Engineer: The target is an ArnR1-like winged helix-turn-helix domain-containing protein from the TACK group, possibly just one domain of it. Our site is mostly helical.

Target: MEPLRSKRTPYEIVWQILDYCRKPRKLTQIIQACNLNTSRAKKYLELLISKEMLSKNEEKYKTTKKGLNYLNLMQEVYQALFS

Starting minibinder: MSLFEELKKQAEEKLEEKKKILKKLVKKYPPDKEFKAHKYENQIKSIEKIFKRMIEEPKSEEEPIDAQETIDLLFEMVKEILKEKLNQ

The predicted pose of the binder on its target:
Amino acid sequence: MEPLRSKRTPYEIVWQILDYCRKPRKLTQIIQACNLNTSRAKKYLELLISKEMLSKNEEKYKTTKKGLNYLNLMQEVYQALFS
Amino acid sequence: MSLFEELKKQAEEKLEEKKKILKKLVKKYPPDKEFKAHKYENQIKSIEKIFKRMIEEPKSEEEPIDAQETIDLLFEMVKEILKEKLNQ
Repeated sequence: MEPLRSKRTPYEIVWQILDYCRKPRKLTQIIQACNLNTSRAKKYLELLISKEMLSKNEEKYKTTKKGLNYLNLMQEVYQALFS
Repeated sequence: MSLFEELKKQAEEKLEEKKKILKKLVKKYPPDKEFKAHKYENQIKSIEKIFKRMIEEPKSEEEPIDAQETIDLLFEMVKEILKEKLNQ
């Protein structure tokens, strides 16, 4: 991902968060790894938790089985659009 | 008429509406730019197959409502990508 001057779409940010959180991650790690600020990160994390795609345990966030399924579907859809 | 069959029928109707939206979006451009139009129609058909599979083969009892929410999220992603490709 090489975003010099373009903004990421919401689906790209969701992709990055779900992929990064395959292993449990703290909020500060997610902010740094996904190049977000605290306010934006909390909004995406709350959305993904409400969709049960992400879970929070002991201040760490981990992508759920449902979230991994959504990642796989996003990849399948992306490949259908670009192949 | 079970609740499951009614929800499946509603999901199929929503899928047909989504297909029409994507076809209208792709056909919005002039024919001289449309030599790729058949490619995008095949891509829409492939997307429809993915969504139809999600409607017809729920992963578990825990996910029948999640399938429609997931389809809606993926559909927004598809629209955004197509708009970007067709406008740039």

How do they meet?

Analyst: Binder helices 2 and 3 cover a hydrophobic stretch from the target's Y70 to F82, with charged residues alongside. All structures and outcomes here are computed, and none is checked by measurement.

Engineer: Take I47L with I50L. Binder I47 rests against target V77 and L81, and I50 against E76 and V77.

Analyst: The design scores far below the start, with no reliable binding mode. Leucine branches differently and may fit less well, though either change could be responsible.

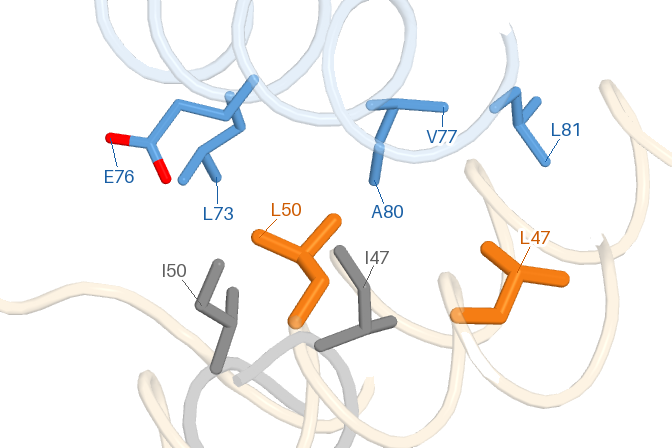
I47L and I50L near target E76, V77 and L81, with old side chains gray, new ones orange and target residues blue. Here and below, any dashes link polar atoms that lie close in one sampled model; the text follows the consensus of the predictions, so the two can differ.

Engineer: What about Q43L with E69L? Binder Q43 contacts target L81 and hydrogen-bonds to its backbone, while E69 grazes target K51.

Analyst: It scores far below the start, and its placement is uncertain. Leucine's side chain supplies neither a hydrogen bond nor a charge, and either loss might matter.

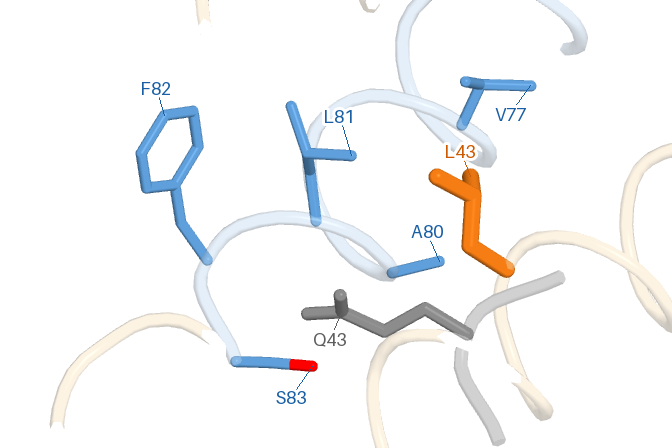
Q43L near target A80, L81 and F82.

Engineer: Binder D66 forms a salt bridge with target K66. And D66V?

Analyst: That scores far below the start, without a dependable model of the complex. Valine probably leaves the lysine short of a charged partner.

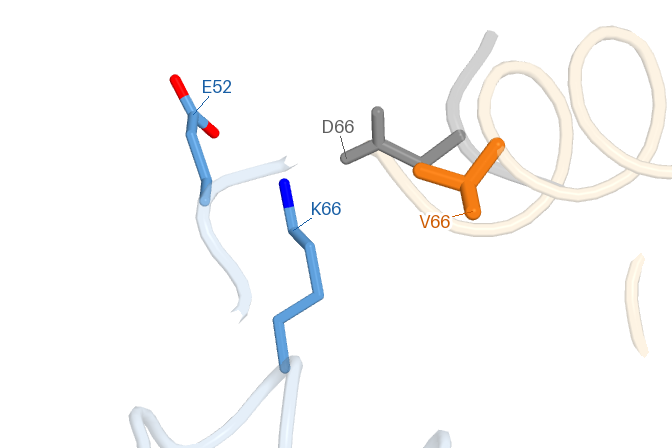
D66V overlaid on the earlier pose, near target E52 and K66.

Engineer: Suppose Q43L, at the residue bonded to target L81, comes with L73E. Binder L73 lies against target Y70.

Analyst: The pair scores far below the start, with no clear docking. A lost hydrogen bond or a charge against the aromatic ring could each explain it.

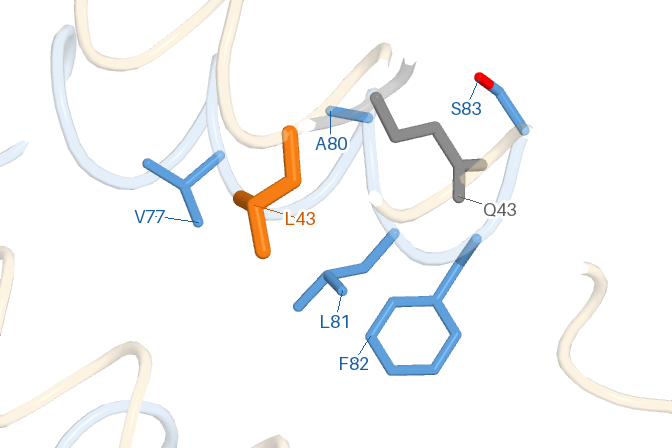
Q43L near target V77, L81 and S83.

Engineer: Binder V78 touches target L81. How does V78L do?

Analyst: Far below the start, with its position unresolved. Even one extra carbon may crowd this spot.

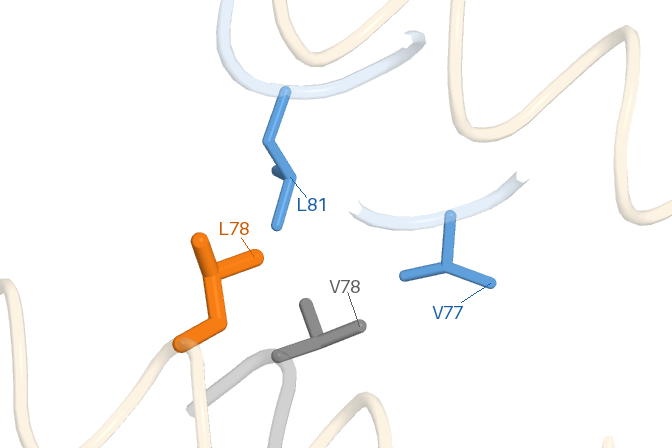
V78L overlaid on the earlier pose, near target V77 and L81.

Engineer: And I50H alone, at the isoleucine against target E76 and V77?

Analyst: It scores far below the start and yields no trustworthy complex. A flat, polar ring is probably a poor partner for the valine.

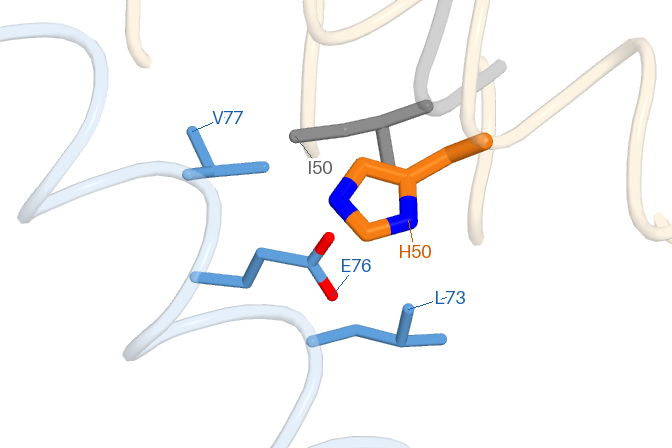
I50H overlaid on the earlier pose, near target L73, E76 and V77.

Engineer: What about V78W, at the valine touching target L81?

Analyst: Tryptophan scores far below the start, with no convincing placement. Like leucine, it may need more room than there is.

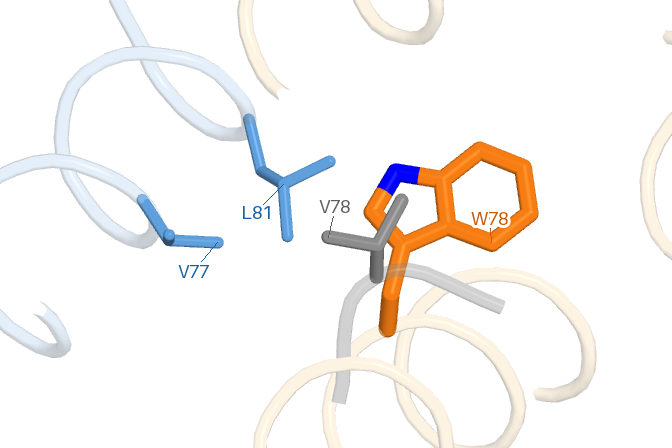
V78W near target V77 and L81.

Engineer: Binder T70 sits against target Y70. What does T70I do?

Analyst: It scores above the start and becomes the running best. I70 only brushes target M53, N69, Y70 and L73, while binder L82 loses its contact with target L81, and K85 its hydrogen bond there. A nonpolar group may suit these surroundings, but the contacts don't explain the gain.

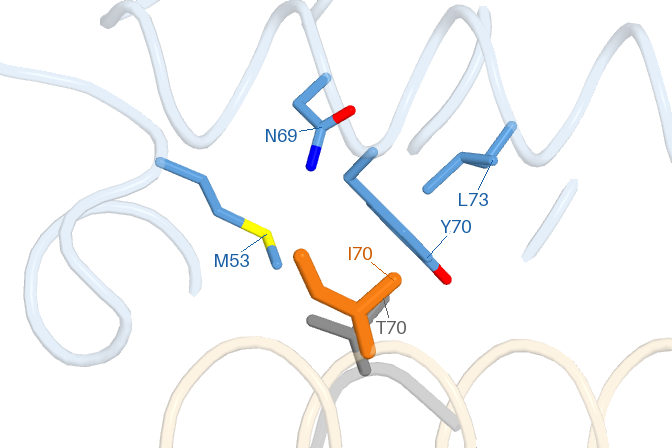
T70I near target M53, N69, Y70 and L73.

Engineer: With I70 kept, consider K85Q. Binder K85 leans on target F82.

Analyst: The design scores far below the running best. Q85 trades that contact for a hydrogen bond to target L81's backbone, and binder L82 touches L81 again. Those contacts leave the drop unexplained.

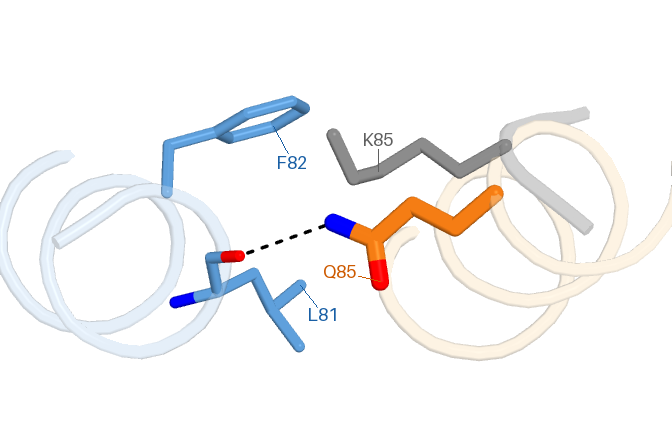
K85Q near target L81 and F82.

Engineer: Binder E80 contacts target T9. How about E80Q?

Analyst: It falls far below the running best. Q80 still meets T9, but binder I47 loses target V77. Glutamine is similar in shape, so the missing charge may matter.

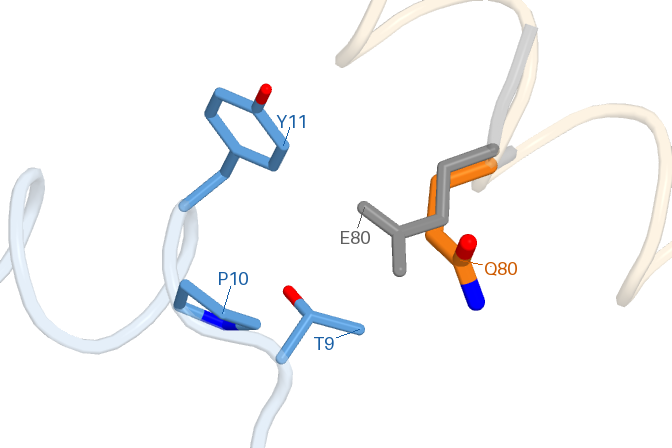
E80Q near target T9, P10 and Y11.

Engineer: And E80K, at that same glutamate beside target T9?

Analyst: Also far below the running best, now without a reliable pose. Both substitutions remove the negative charge, which suggests it is useful here.

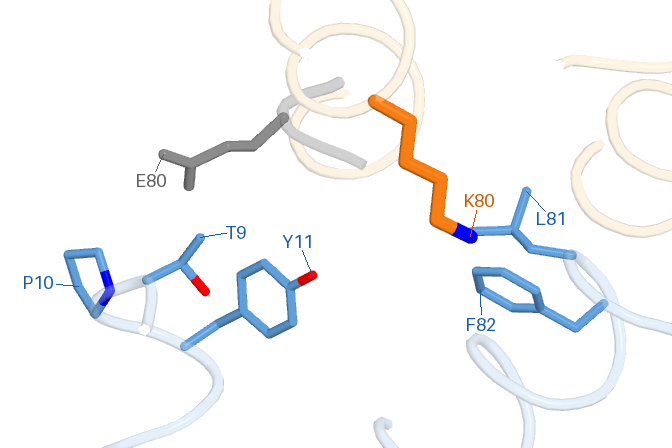
E80K overlaid on the earlier pose, near target T9, P10 and Y11.

Engineer: Binder L73 now touches target K51 and Y70. What of L73Y?

Analyst: Tyrosine scores far below the running best, leaving the docking uncertain. Its rigid ring may not fit where leucine does.

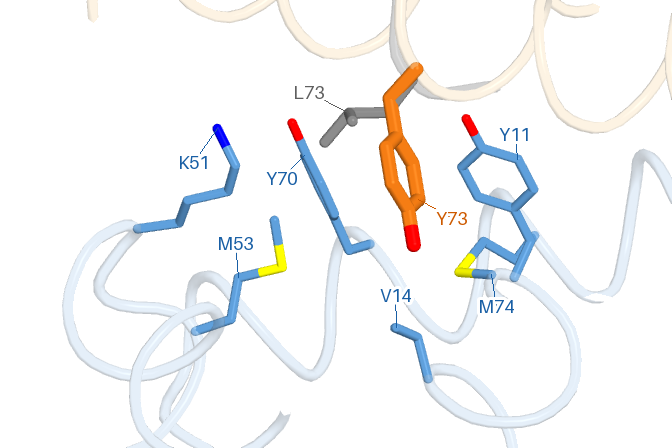
L73Y near target K51, M53 and Y70.

Engineer: Binder L74 nestles among target Y70, L73, M74 and V77. What happens with L74Y?

Analyst: The score is far below the running best, and no credible arrangement emerges. A larger ring with a hydroxyl probably disrupts this hydrophobic center.

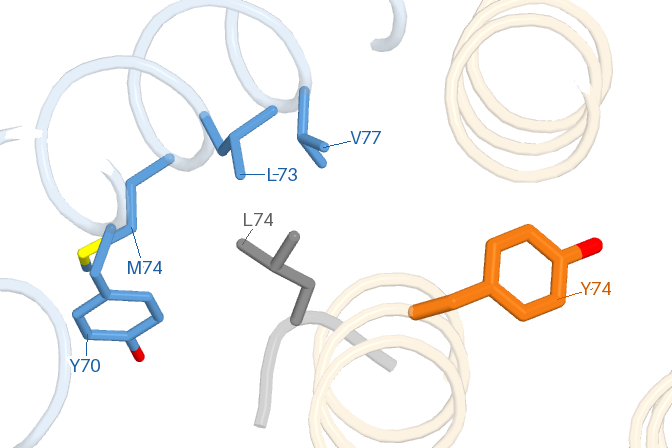
L74Y overlaid on the earlier pose, near target Y70, L73, M74 and V77.

Engineer: Now Q43K with K85Q. In the running best, binder Q43 rests on target L81 without a hydrogen bond, and K85 on F82.

Analyst: This scores above the running best, and both changes carry forward. K43 and Q85 each hydrogen-bond to target L81's backbone, and binder L82 regains L81, although E69 loses a salt bridge to target K51. Since K85Q alone fares poorly, Q43K makes the difference in this background. Lysine may suit the exposed carbonyls at the target helix's end.

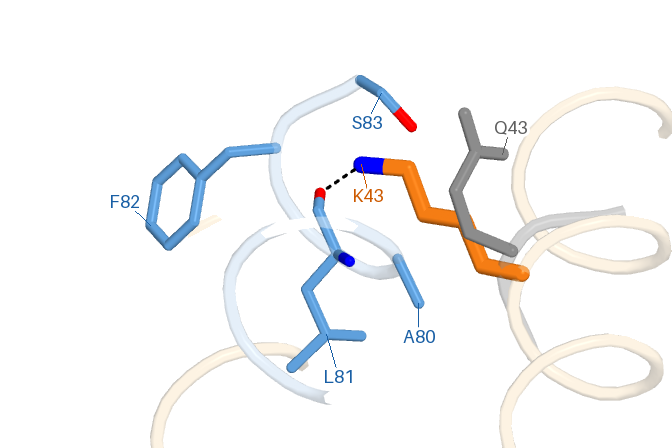
Q43K near target A80, L81, F82 and S83.

Engineer: Binder E34, in helix 2, has no lasting contact with the target. And E34P?

Analyst: It scores above the running best and replaces it. P34 makes no stable contact either, so the interface offers no explanation. Proline might steady the binder's backbone near the start of that helix.

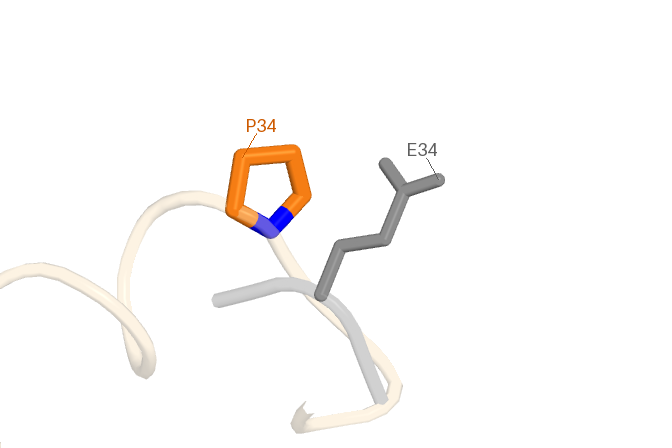
E34P, with no target residue close enough to draw.

Engineer: What about K36R with E69D? Binder K36 has no persistent target contact, while E69 now forms salt bridges with target K51 and K66.

Analyst: Together they score far below the running best. R36 likewise makes no steady contact, D69 keeps both bridges and presses against K51, and binder L73 gains target M53. Nothing there accounts for the decline or singles out either change.

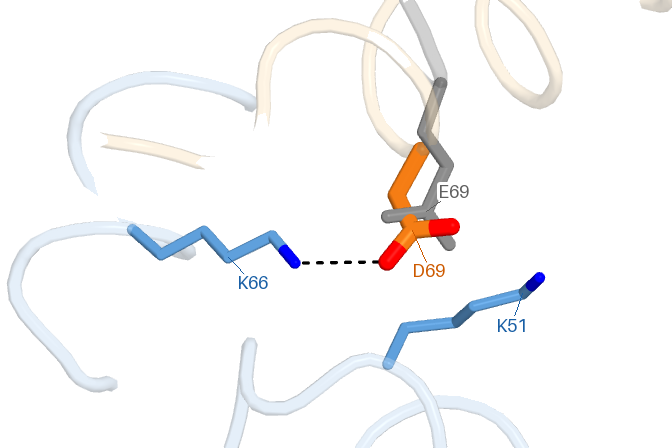
E69D near target K51 and K66.

Engineer: And V78A, at the valine against target L81?

Analyst: Alanine scores below the running best. It only skims target V77 and L81, probably underfilling a space that leucine and tryptophan overfill.

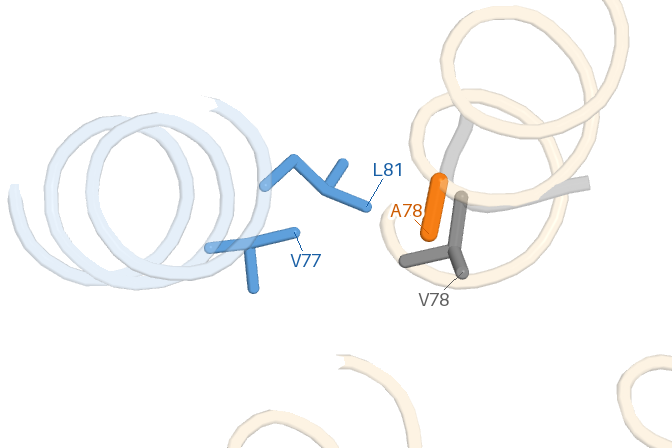
V78A near target V77 and L81.

Engineer: Which design is best overall?

Analyst: The one carrying E34P, Q43K, T70I and K85Q. It scores far above the start, with a confidently predicted interface.

Its sequence: MSLFEELKKQAEEKLEEKKKILKKLVKKYPPDKPFKAHKYENKIKSIEKIFKRMIEEPKSEEEPIDAQEIIDLLFEMVKEILKEQLNQ

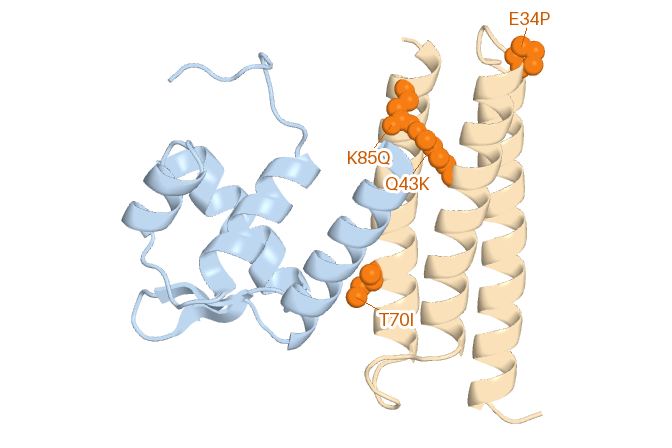
The final complex, with the target pale blue, the binder pale orange and side chains that differ from the start as orange spheres.

Engineer: So what does this target want from a binder?

Analyst: The predictions favor a closely fitted hydrophobic core. Binder I47, I50, M54, L73, L74, M77, V78, I81 and L82 cover the target's stretch from Y70 to F82. Valine is the best size tried at binder position 78, and isoleucine is preferred to threonine at 70.

Around that core, they favor complementary charges: binder D66 and E69 facing target K66 and K51, R53 facing target E76, and E84 facing target R5. Binder K43 and Q85 together donate hydrogen bonds to target L81's backbone, and proline helps at binder position 34, away from the interface.

They argue against rings at binder positions 50, 73, 74 and 78, against removing the acids at 66 and 80, and against Q85 without K43.